The target here is a succinate-semialdehyde dehydrogenase/glutarate-semialdehyde dehydrogenase from Hyphomicrobiales, and the stretch used may be just one domain of it. Enzymes of this family oxidize succinate semialdehyde to succinate.

Target sequence: MTAYPDTQLFIDGAWRPASTGRAIDVFDPATGRRIGSVAWADRADLDEALSAAERGFSIWSRTSAYDRAKLMRRAADILRGRADEIAIIMTMEQGKPLEQSRLETLAGADIIDWFAGEAQRAYGSR

The site is mostly helical and largely greasy. Target residues Phe57, Trp60, Leu71, Met72, Ile78, Leu79, Met90, Ile112 and Phe115 offer nonpolar surface, and strand and loop residues such as Leu9, Phe10, Trp15, Val38 and Trp40 add more at one side. Charges are scattered through it: Arg68, Arg74, Arg82 and Lys96 are positive, Glu93 and Glu104 negative.

The binder is an 86-residue helical minibinder that touches the site mainly through helices 1, 3 and 4 and its C-terminal tail.

Starting binder: GRFFRAIQEIASVPAKGGPDPESRSEAASLFSSLGKDAREELATFARFVAEALLEIEDEDDDESDREAARSLANALGAFRTSLLHS

Everything below about structure and binding is computed, not measured at the bench. Each trial changes the best design so far, and its mutations carry forward only if the result is predicted to be better.

## Trial 1: positions 69 and 72

The mutations are Ala69→Tyr and Leu72→Ile, both on helix 4. Ala69 rests against the target's Leu71, while Leu72 packs against the target's Trp60.

Consider Ala69→Tyr with Leu72→Ile, which is predicted to worsen binding, so neither is kept. Tyr69 still touches Leu71 and adds a hydrogen bond to the target's Arg74. Ile72 keeps Trp60 and also reaches Phe57. On paper those are gains, so the contacts don't explain the loss.

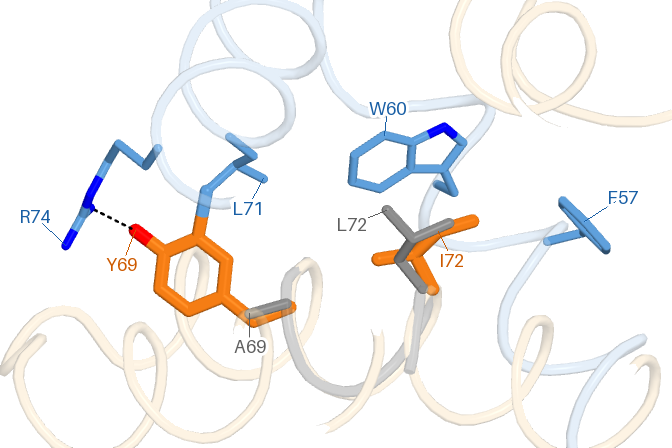
Close-up of Leu72→Ile and Ala69→Tyr with target residues Phe57, Trp60, Leu71 and Arg74; the old side chains are gray, the new ones orange and the target's residues blue. Here and below, any dashes link polar atoms that lie close in one sampled model; the text goes by what most predictions agree on, which may be fewer bonds.

## Trial 2: positions 12 and 85

The mutations are Ser12→Glu on helix 1 and His85→Ser in the C-terminal tail. Ser12 packs against the target's Phe115. His85 touches Ala41, Asp42 and Leu46 of the target.

Bottom line on Ser12→Glu plus His85→Ser: better predicted binding. Both carry forward. Glu12 stays on Phe115, whereas Ser85 keeps only Ala41. Elsewhere, the backbone of binder Ala15 gains a hydrogen bond to the target's Arg68, which may help, but the pair can't be split from this trial alone.

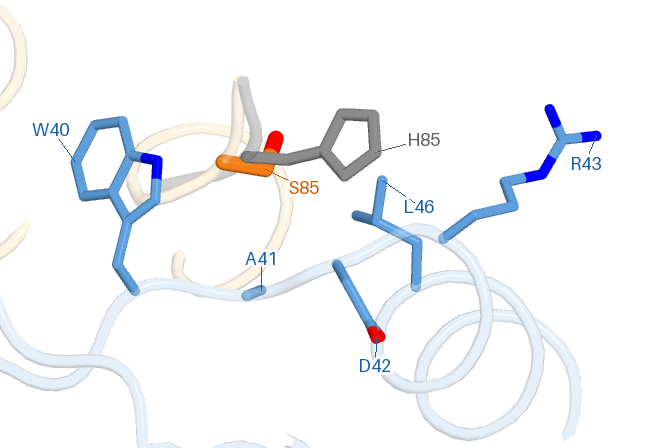
Close-up of His85→Ser with target residues Trp40, Ala41, Asp42, Arg43 and Leu46.

## Trial 3: positions 75 and 78

The mutations are Ala75→Ile and Ala78→Ser, one helical turn apart on helix 4. Ala75 packs on the target's Phe57, and Ala78 sits on Ala49 and Leu50.

Following Ala75→Ile and Ala78→Ser, predicted binding to the target is about unaltered, and the best design so far stays put. Ile75 spreads over Ala53, Gly56, Phe57 and Trp60, while Ser78 touches the same two residues as before. One possibility is that a polar serine in a nonpolar spot offsets what the larger isoleucine gains.

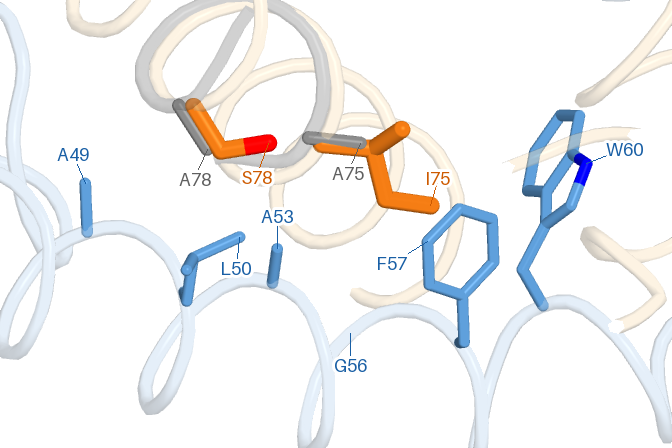
Close-up of Ala78→Ser and Ala75→Ile with target residues Ala49, Leu50, Ala53, Gly56, Phe57 and Trp60.

## Trial 4: positions 40 and 83

The mutations are Glu40→Leu on helix 3 and Leu83→Arg near the end of helix 4. Glu40 lies against the target's Glu93, a like-charged neighbor. Leu83 makes only marginal contact with the target's Trp40.

Glu40→Leu together with Leu83→Arg is likely a setback by the model's reckoning, and both are dropped. Leu40 still touches Glu93 and adds Val26 and Val38, and Arg83 remains marginal. Meanwhile binder Leu84 loses its contact with Val38, and Phe4 and Gln8 lose contacts with Glu104 and Ile111. Those losses could outweigh the local gain, though the trial doesn't say which mutation is to blame.

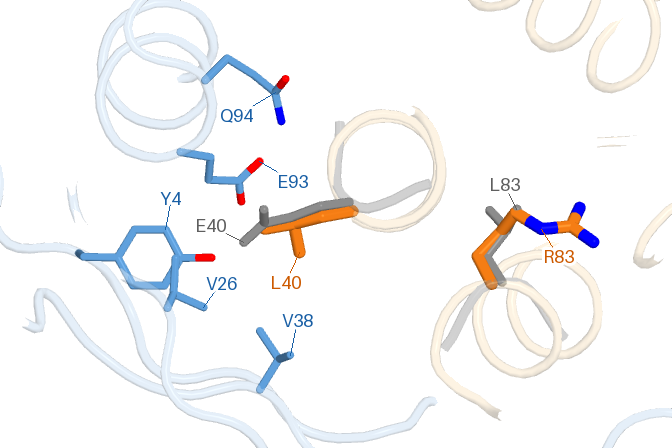
Close-up of Glu40→Leu and Leu83→Arg with target residues Tyr4, Val26, Val38, Glu93 and Gln94.

## Trial 5: positions 41 and 47

The mutations are Glu41→Gly and Arg47→Lys, both on helix 3. Glu41 packs on the target's Met90 and Gln94 and forms a salt bridge with Lys96, but it also sits near the like-charged Glu104. Arg47 packs on Pro5 and Trp15 of the target.

Consider Glu41→Gly alongside Arg47→Lys, which is expected to leave binding roughly alone. Neither is adopted. Gly41 has only faint contact left and no salt bridge, while Lys47 packs on Thr7 and Trp15. Removing Glu41 gives up the attraction to Lys96 but also the repulsion from Glu104, so the two effects may partly cancel.

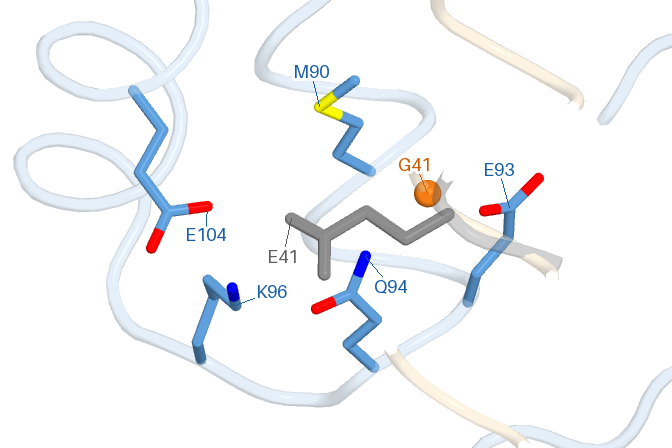
Close-up of Glu41→Gly with target residues Met90, Glu93, Gln94, Lys96 and Glu104.

## Trial 6: positions 45 and 69

The mutations are Phe45→Ile on helix 3 and Ala69→Arg on helix 4. Phe45 is buried among the target's Leu79, Met90, Gly108 and Ile112. Ala69 has slight contact with Leu71.

Bottom line on Phe45→Ile plus Ala69→Arg: much poorer predicted binding, so the best design so far is unchanged. Ile45 holds on to Leu79 and Met90 but loses Gly108 and Ile112, and nearby helix 1 contacts disappear too. Arg69 packs on Leu71. A likely reason is that isoleucine is too small to fill the space of the phenylalanine ring, though Arg69 may share the blame.

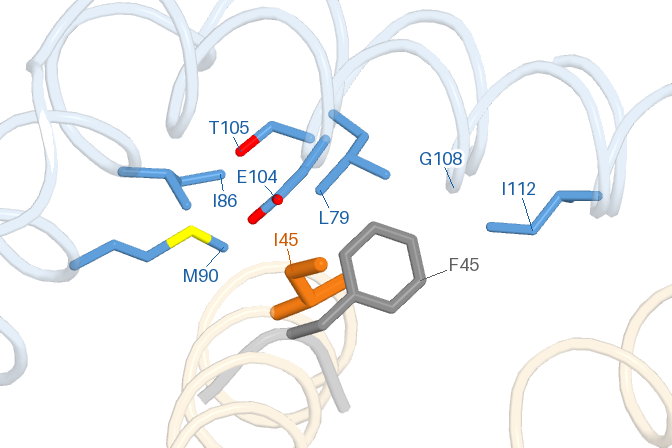
Close-up of Phe45→Ile with target residues Leu79, Ile86, Met90, Glu104, Thr105, Gly108 and Ile112.

## Trial 7: positions 52 and 74

The mutations are Ala52→Val on helix 3 and Asn74→Phe on helix 4. Ala52 packs on the target's Ala75 and Ile78. Asn74 touches Asp12 and Ala52 of the target, and its side chain hydrogen-bonds to the backbone of Gly13.

Following Ala52→Val and Asn74→Phe, binding to the target is predicted to be reduced, and both are discarded. Val52 adds a contact with Leu79. Phe74 touches Phe10, Asp12, Gly13 and Ala52, but it can't replace the side-chain hydrogen bond to Gly13. That lost polar contact is a plausible cost, not a proven one.

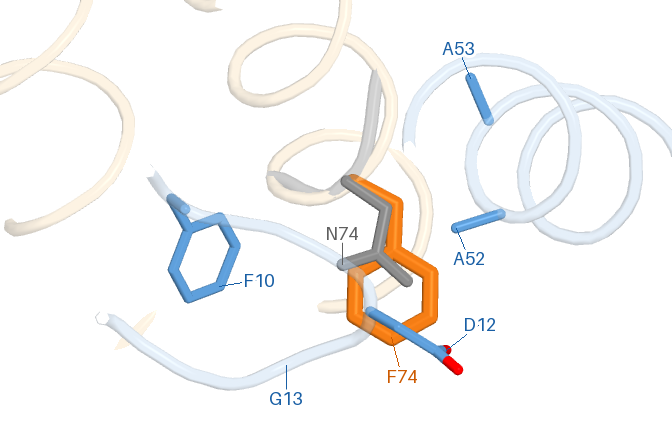
Close-up of Asn74→Phe with target residues Phe10, Asp12, Gly13, Ala52 and Ala53.

## Trial 8: positions 69 and 78

The mutations are Ala69→Trp and Ala78→Tyr, both on helix 4. Ala69 still has only slight contact with the target's Leu71, and Ala78 sits on Ala49 and Leu50.

The combination of Ala69→Trp and Ala78→Tyr is likely a setback in the predictions, and it isn't carried forward. Trp69 packs more fully on Leu71, but Tyr78 reaches nothing beyond Ala49 and Leu50. Binder Arg24 gains a salt bridge with the target's Glu54, while Val13, Pro14 and Leu53 each lose a nonpolar contact. Perhaps two bulky rings crowd surfaces that suit alanine.

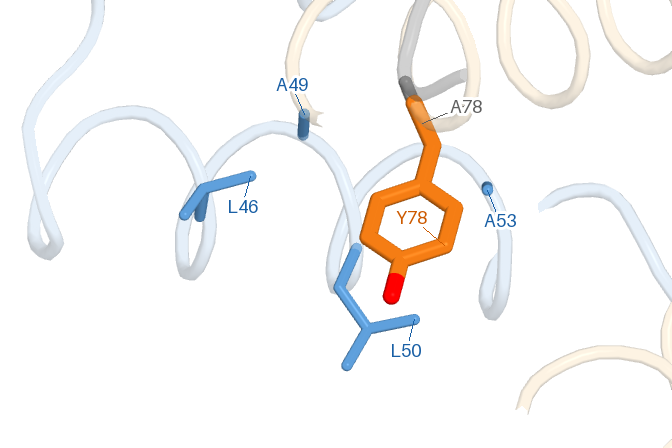
Close-up of Ala78→Tyr with target residues Leu46, Ala49, Leu50 and Ala53.

## Trial 9: positions 36 and 81

The mutations are Lys36→Val on helix 3 and Thr81→Val on helix 4. Lys36 makes marginal contact with the target's Ile24. Thr81 packs on Asp45, Leu46 and Ala49.

Consider Lys36→Val with Thr81→Val, which is predicted to leave binding about where it was. The best design so far keeps Lys36 and Thr81. Val36 has no lasting contact, whereas Val81 adds Leu9 and Ile11. The extra nonpolar contact fits valine's chemistry, but any benefit seems too small to show or is offset elsewhere.

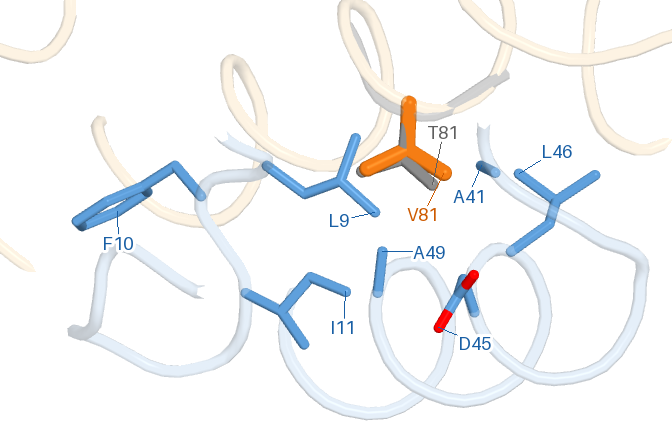
Close-up of Thr81→Val with target residues Leu9, Phe10, Ile11, Ala41, Asp45, Leu46 and Ala49.

## Trial 10: positions 73 and 78

The mutations are Ala73→Gln and Ala78→Leu on helix 4. Ala73 packs on the target's Phe10, and Ala78 again covers Ala49 and Leu50.

Bottom line on Ala73→Gln plus Ala78→Leu: predicted binding more or less unaffected, so neither is adopted. Gln73 stays on Phe10, and Leu78 adds Ala53. Binder Ala50 gains contacts with Phe10 and Trp15, but Thr44 and Leu53 lose theirs with Met90 and Ala75. The mixed ledger is at least consistent with a flat result.

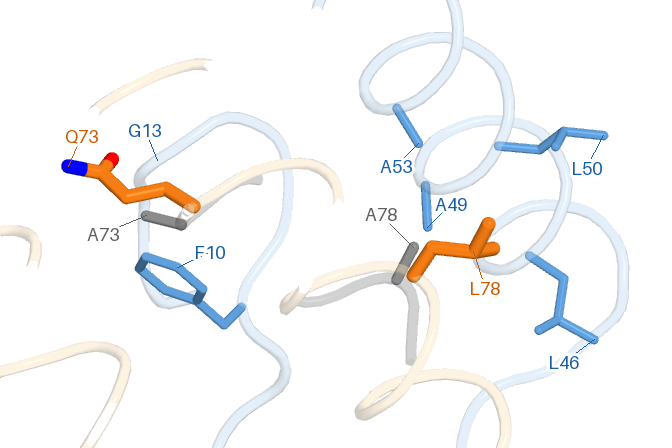
Close-up of Ala78→Leu and Ala73→Gln with target residues Phe10, Gly13, Leu46, Ala49, Leu50 and Ala53.

## Trial 11: positions 11 and 51

The mutations are Ala11→Gly on helix 1 and Glu51→Asn on helix 3. Ala11 packs on the target's Ile112 and Phe115. Glu51 forms a salt bridge with Arg82.

Following Ala11→Gly and Glu51→Asn, predicted binding is reduced, and the best design so far stands. Gly11 retains only a trace of contact with Phe115. Asn51 instead packs on and hydrogen-bonds to Trp15, and binder Glu55 takes up the salt bridge with Arg82. Since that charge pairing is replaced, the missing alanine methyl may matter more, but the trial can't settle it.

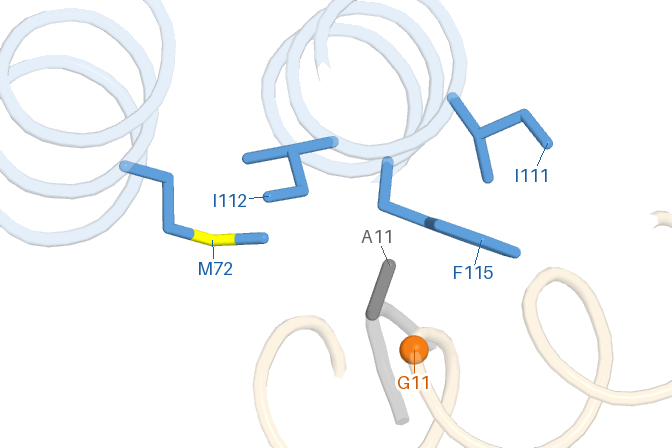
Close-up of Ala11→Gly with target residues Met72, Ile111, Ile112 and Phe115.

## Trial 12: positions 40 and 67

The mutations are Glu40→Arg on helix 3 and Glu67→Trp on helix 4. Glu40 packs beside the like-charged Glu93 of the target, and Glu67 packs on Ile59.

Glu40→Arg combined with Glu67→Trp is likely a wash, according to the model, and isn't kept. Arg40 touches Val26 and Glu93, and Trp67 remains on Ile59. Opposite charge should suit Glu93 better, yet no salt bridge forms, which may be why no gain appears.

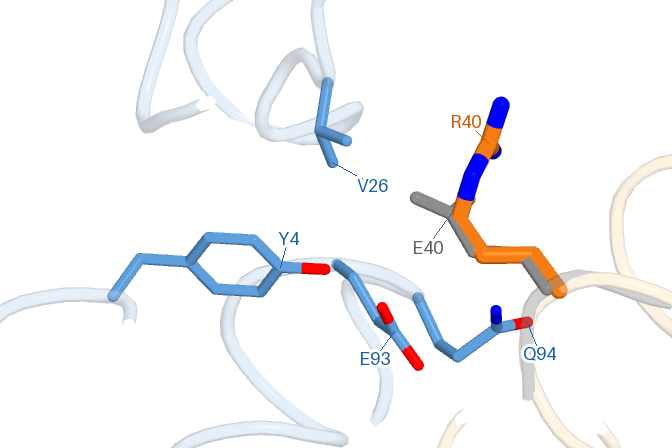
Close-up of Glu40→Arg with target residues Tyr4, Val26, Glu93 and Gln94.

## Trial 13: positions 40 and 80

The mutations are Glu40→Ile on helix 3 and Arg80→Leu on helix 4. Glu40 is in the same like-charged spot beside Glu93. The side chain of Arg80 hydrogen-bonds to the target's Thr7 and to the backbone of Gln8.

Consider Glu40→Ile with Arg80→Leu, which is predicted to improve binding. Both join the best design so far. Ile40 packs on Val38 and Glu93, and Leu80 packs on Trp15. Binder Arg47 also picks up hydrogen bonds to the backbones of Pro5 and Asp6, which may make up for those lost with Arg80. Nonpolar side chains plausibly suit Val38 and Trp15, but the two mutations aren't separated.

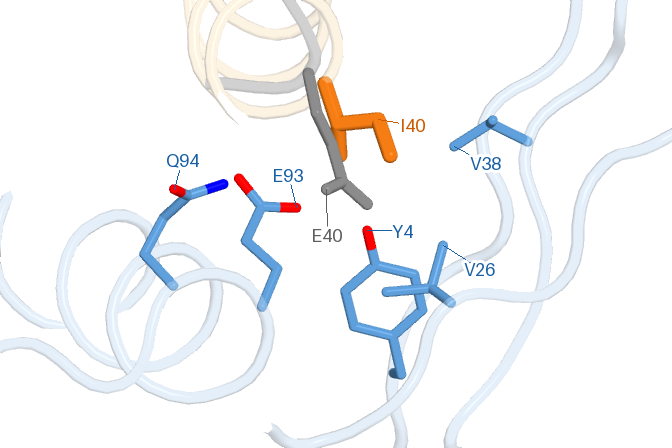
Close-up of Glu40→Ile with target residues Tyr4, Val26, Val38, Glu93 and Gln94.

## Trial 14: positions 72 and 84

The mutations are Leu72→Tyr on helix 4 and Leu84→Gly in the tail. Leu72 packs on the target's Trp60. Leu84 packs on Leu9, Val38 and Trp40, and its backbone pairs with that of Ala41.

Bottom line on Leu72→Tyr plus Leu84→Gly: far poorer predicted binding, and both are rejected. Tyr72 still touches Trp60. Gly84 keeps the backbone pairing but loses all three side-chain contacts. With no side chain to cover that greasy patch, Gly84 is the likelier culprit, though Tyr72 isn't cleared.

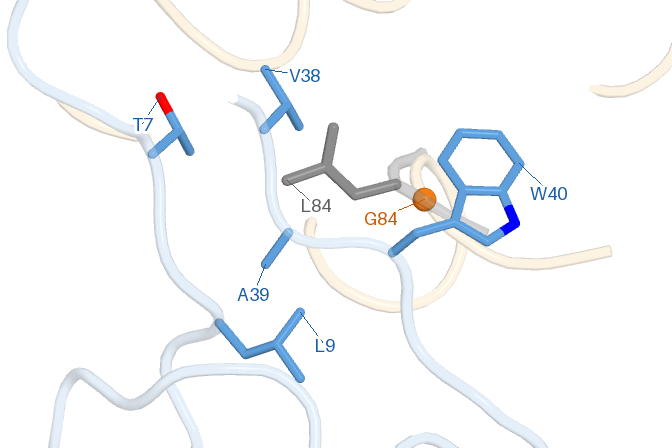
Close-up of Leu84→Gly with target residues Thr7, Leu9, Val38, Ala39 and Trp40.

## Trial 15: positions 39 and 85

The mutations are Arg39→Tyr on helix 3 and Ser85→His in the tail, the latter restoring the starting residue. Arg39 has marginal contact with the target's Trp40, and Ser85 packs on Ala41.

Following Arg39→Tyr and Ser85→His, binding is predicted to be greatly reduced, so Arg39 and Ser85 stay. Tyr39 packs on Trp40, and His85 regains Asp42 and Leu46. Both sites therefore gain contact, which doesn't explain the drop. Losses farther away, including the hydrogen bond from Ala15's backbone to Arg68, may contribute.

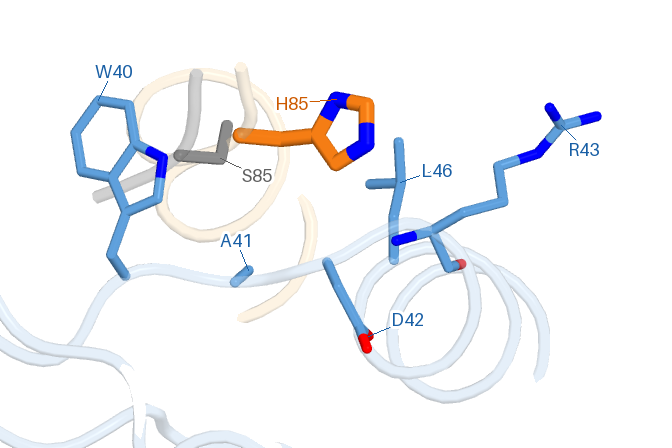
Close-up of Ser85→His with target residues Trp40, Ala41, Asp42, Arg43 and Leu46.

## Trial 16: positions 34 and 50

The mutations are Leu34→Met, in a loop, and Ala50→Ile on helix 3. Leu34 has no lasting contact with the target. Ala50 packs on the target's Trp15.

The pair Leu34→Met and Ala50→Ile is likely an improvement in predicted binding, and both are carried forward. Met34 still touches nothing on the target, while Ile50 covers Phe10 as well as Trp15. A larger nonpolar side chain suits two aromatic neighbors, so Ile50 is the more obvious contributor, without being proven.

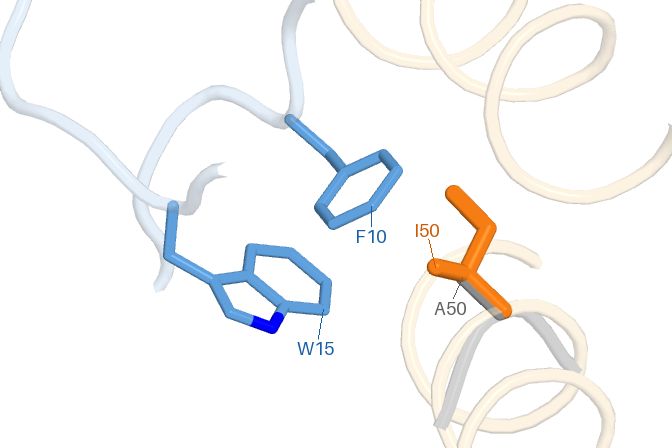
Close-up of Ala50→Ile with target residues Phe10 and Trp15.

## Trial 17: positions 15 and 71

The mutations are Ala15→Gly on helix 1 and Ser71→Ala on helix 4. Ala15 packs on the target's Met72 and Phe115, and its backbone hydrogen-bonds to Arg68. Ser71 packs on Gly56 and Ile59.

Consider Ala15→Gly with Ser71→Ala, which is predicted to worsen binding; the best design so far is unchanged. Gly15 is left with faint contact to Arg68 and Ala119, while Ala71 touches the same residues as serine did. The lost methyl and hydrogen bond at position 15 are the most visible local cost.

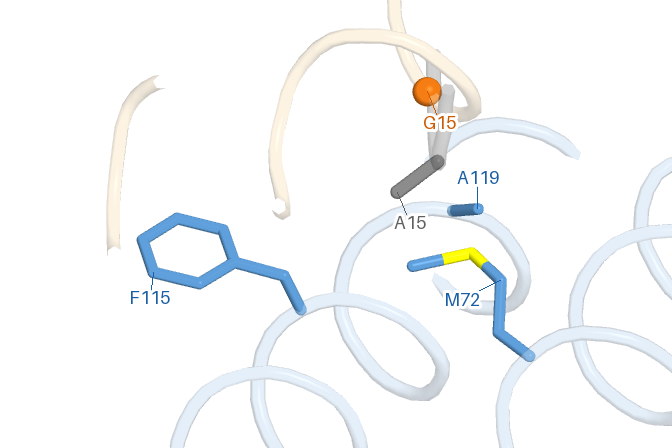
Close-up of Ala15→Gly with target residues Met72, Phe115 and Ala119.

## Trial 18: positions 14 and 65

The mutations are Pro14→Ala on helix 1 and Asp65→Ile on helix 4. Pro14 packs on the target's Trp60 and Met72, with backbone hydrogen bonds to Trp60 and Arg68. Asp65 lies at the margin near Lys70, Leu71 and Arg74.

Bottom line on Pro14→Ala plus Asp65→Ile: improved predicted binding, and both are kept. Ala14 retains Met72 and the hydrogen bond to Trp60 but gives up the rest. Ile65 now packs on Asp67 and Leu71. The nonpolar match with Leu71 is a reasonable explanation, though the share owed to each mutation is unknown.

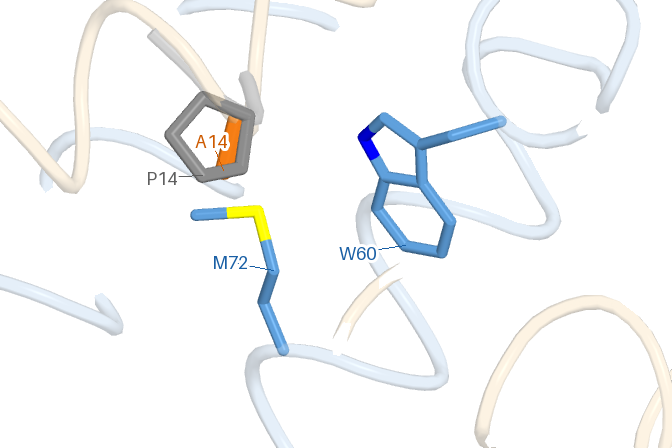
Close-up of Pro14→Ala with target residues Trp60 and Met72.

## The overall best

The design from trial 18 is the overall best, predicted to bind far better than the start. It carries Ser12→Glu, Pro14→Ala, Leu34→Met, Glu40→Ile, Ala50→Ile, Asp65→Ile, Arg80→Leu and His85→Ser.

Final binder: GRFFRAIQEIAEVAAKGGPDPESRSEAASLFSSMGKDARIELATFARFVIEALLEIEDEDDDESIREAARSLANALGAFLTSLLSS

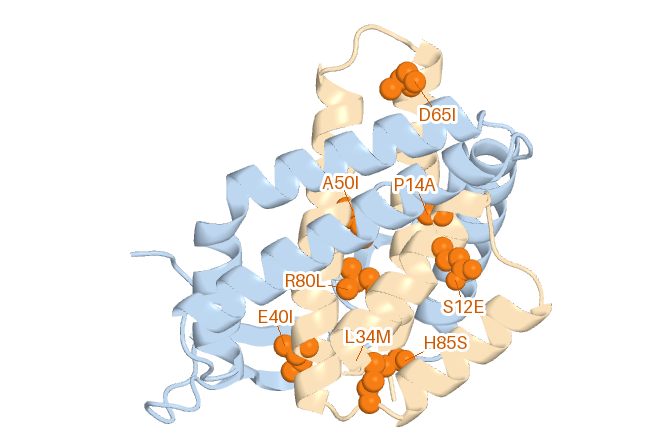
The whole final complex, with the target pale blue, the binder pale orange and the side chains that differ from the start shown as orange spheres.

## What this target wants from a binder

The predictions favor a nonpolar core with a few well-placed polar contacts. Keep a large aromatic at position 45, facing Leu79, Met90, Gly108 and Ile112, and a leucine at 84, over Leu9, Val38 and Trp40. Shrinking either came with a large predicted loss, though each time alongside a second mutation.

Small is not the same as empty. Alanine at 11 and 15 suits the surface around Met72, Ile112 and Phe115, and both glycine trials fared worse. Alanine is also the safest choice at 69, where tyrosine, arginine and tryptophan all appeared in losing pairs. At 78, serine and leucine came out about even, and tyrosine was in a losing pair.

Medium-sized nonpolar side chains look useful at 50, near Phe10 and Trp15; at 80, near Trp15; and at 65, near Leu71. Position 40 is less clear: isoleucine appeared in a winning pair, leucine in a losing one and arginine in a neutral one.

Among polar contacts, Asn74 with the Gly13 backbone is worth keeping, and so is Arg47 near Pro5, Asp6 and Thr7, although lysine there was part of a neutral pair. Serine is favored over histidine at 85 in both directions tried, despite making fewer contacts.

That last point is the general caution: added contacts alone did not reliably predict a better design. Avoid cutting nonpolar side chains back to glycine or adding bulk where alanine already fits, and test paired mutations singly before trusting either one.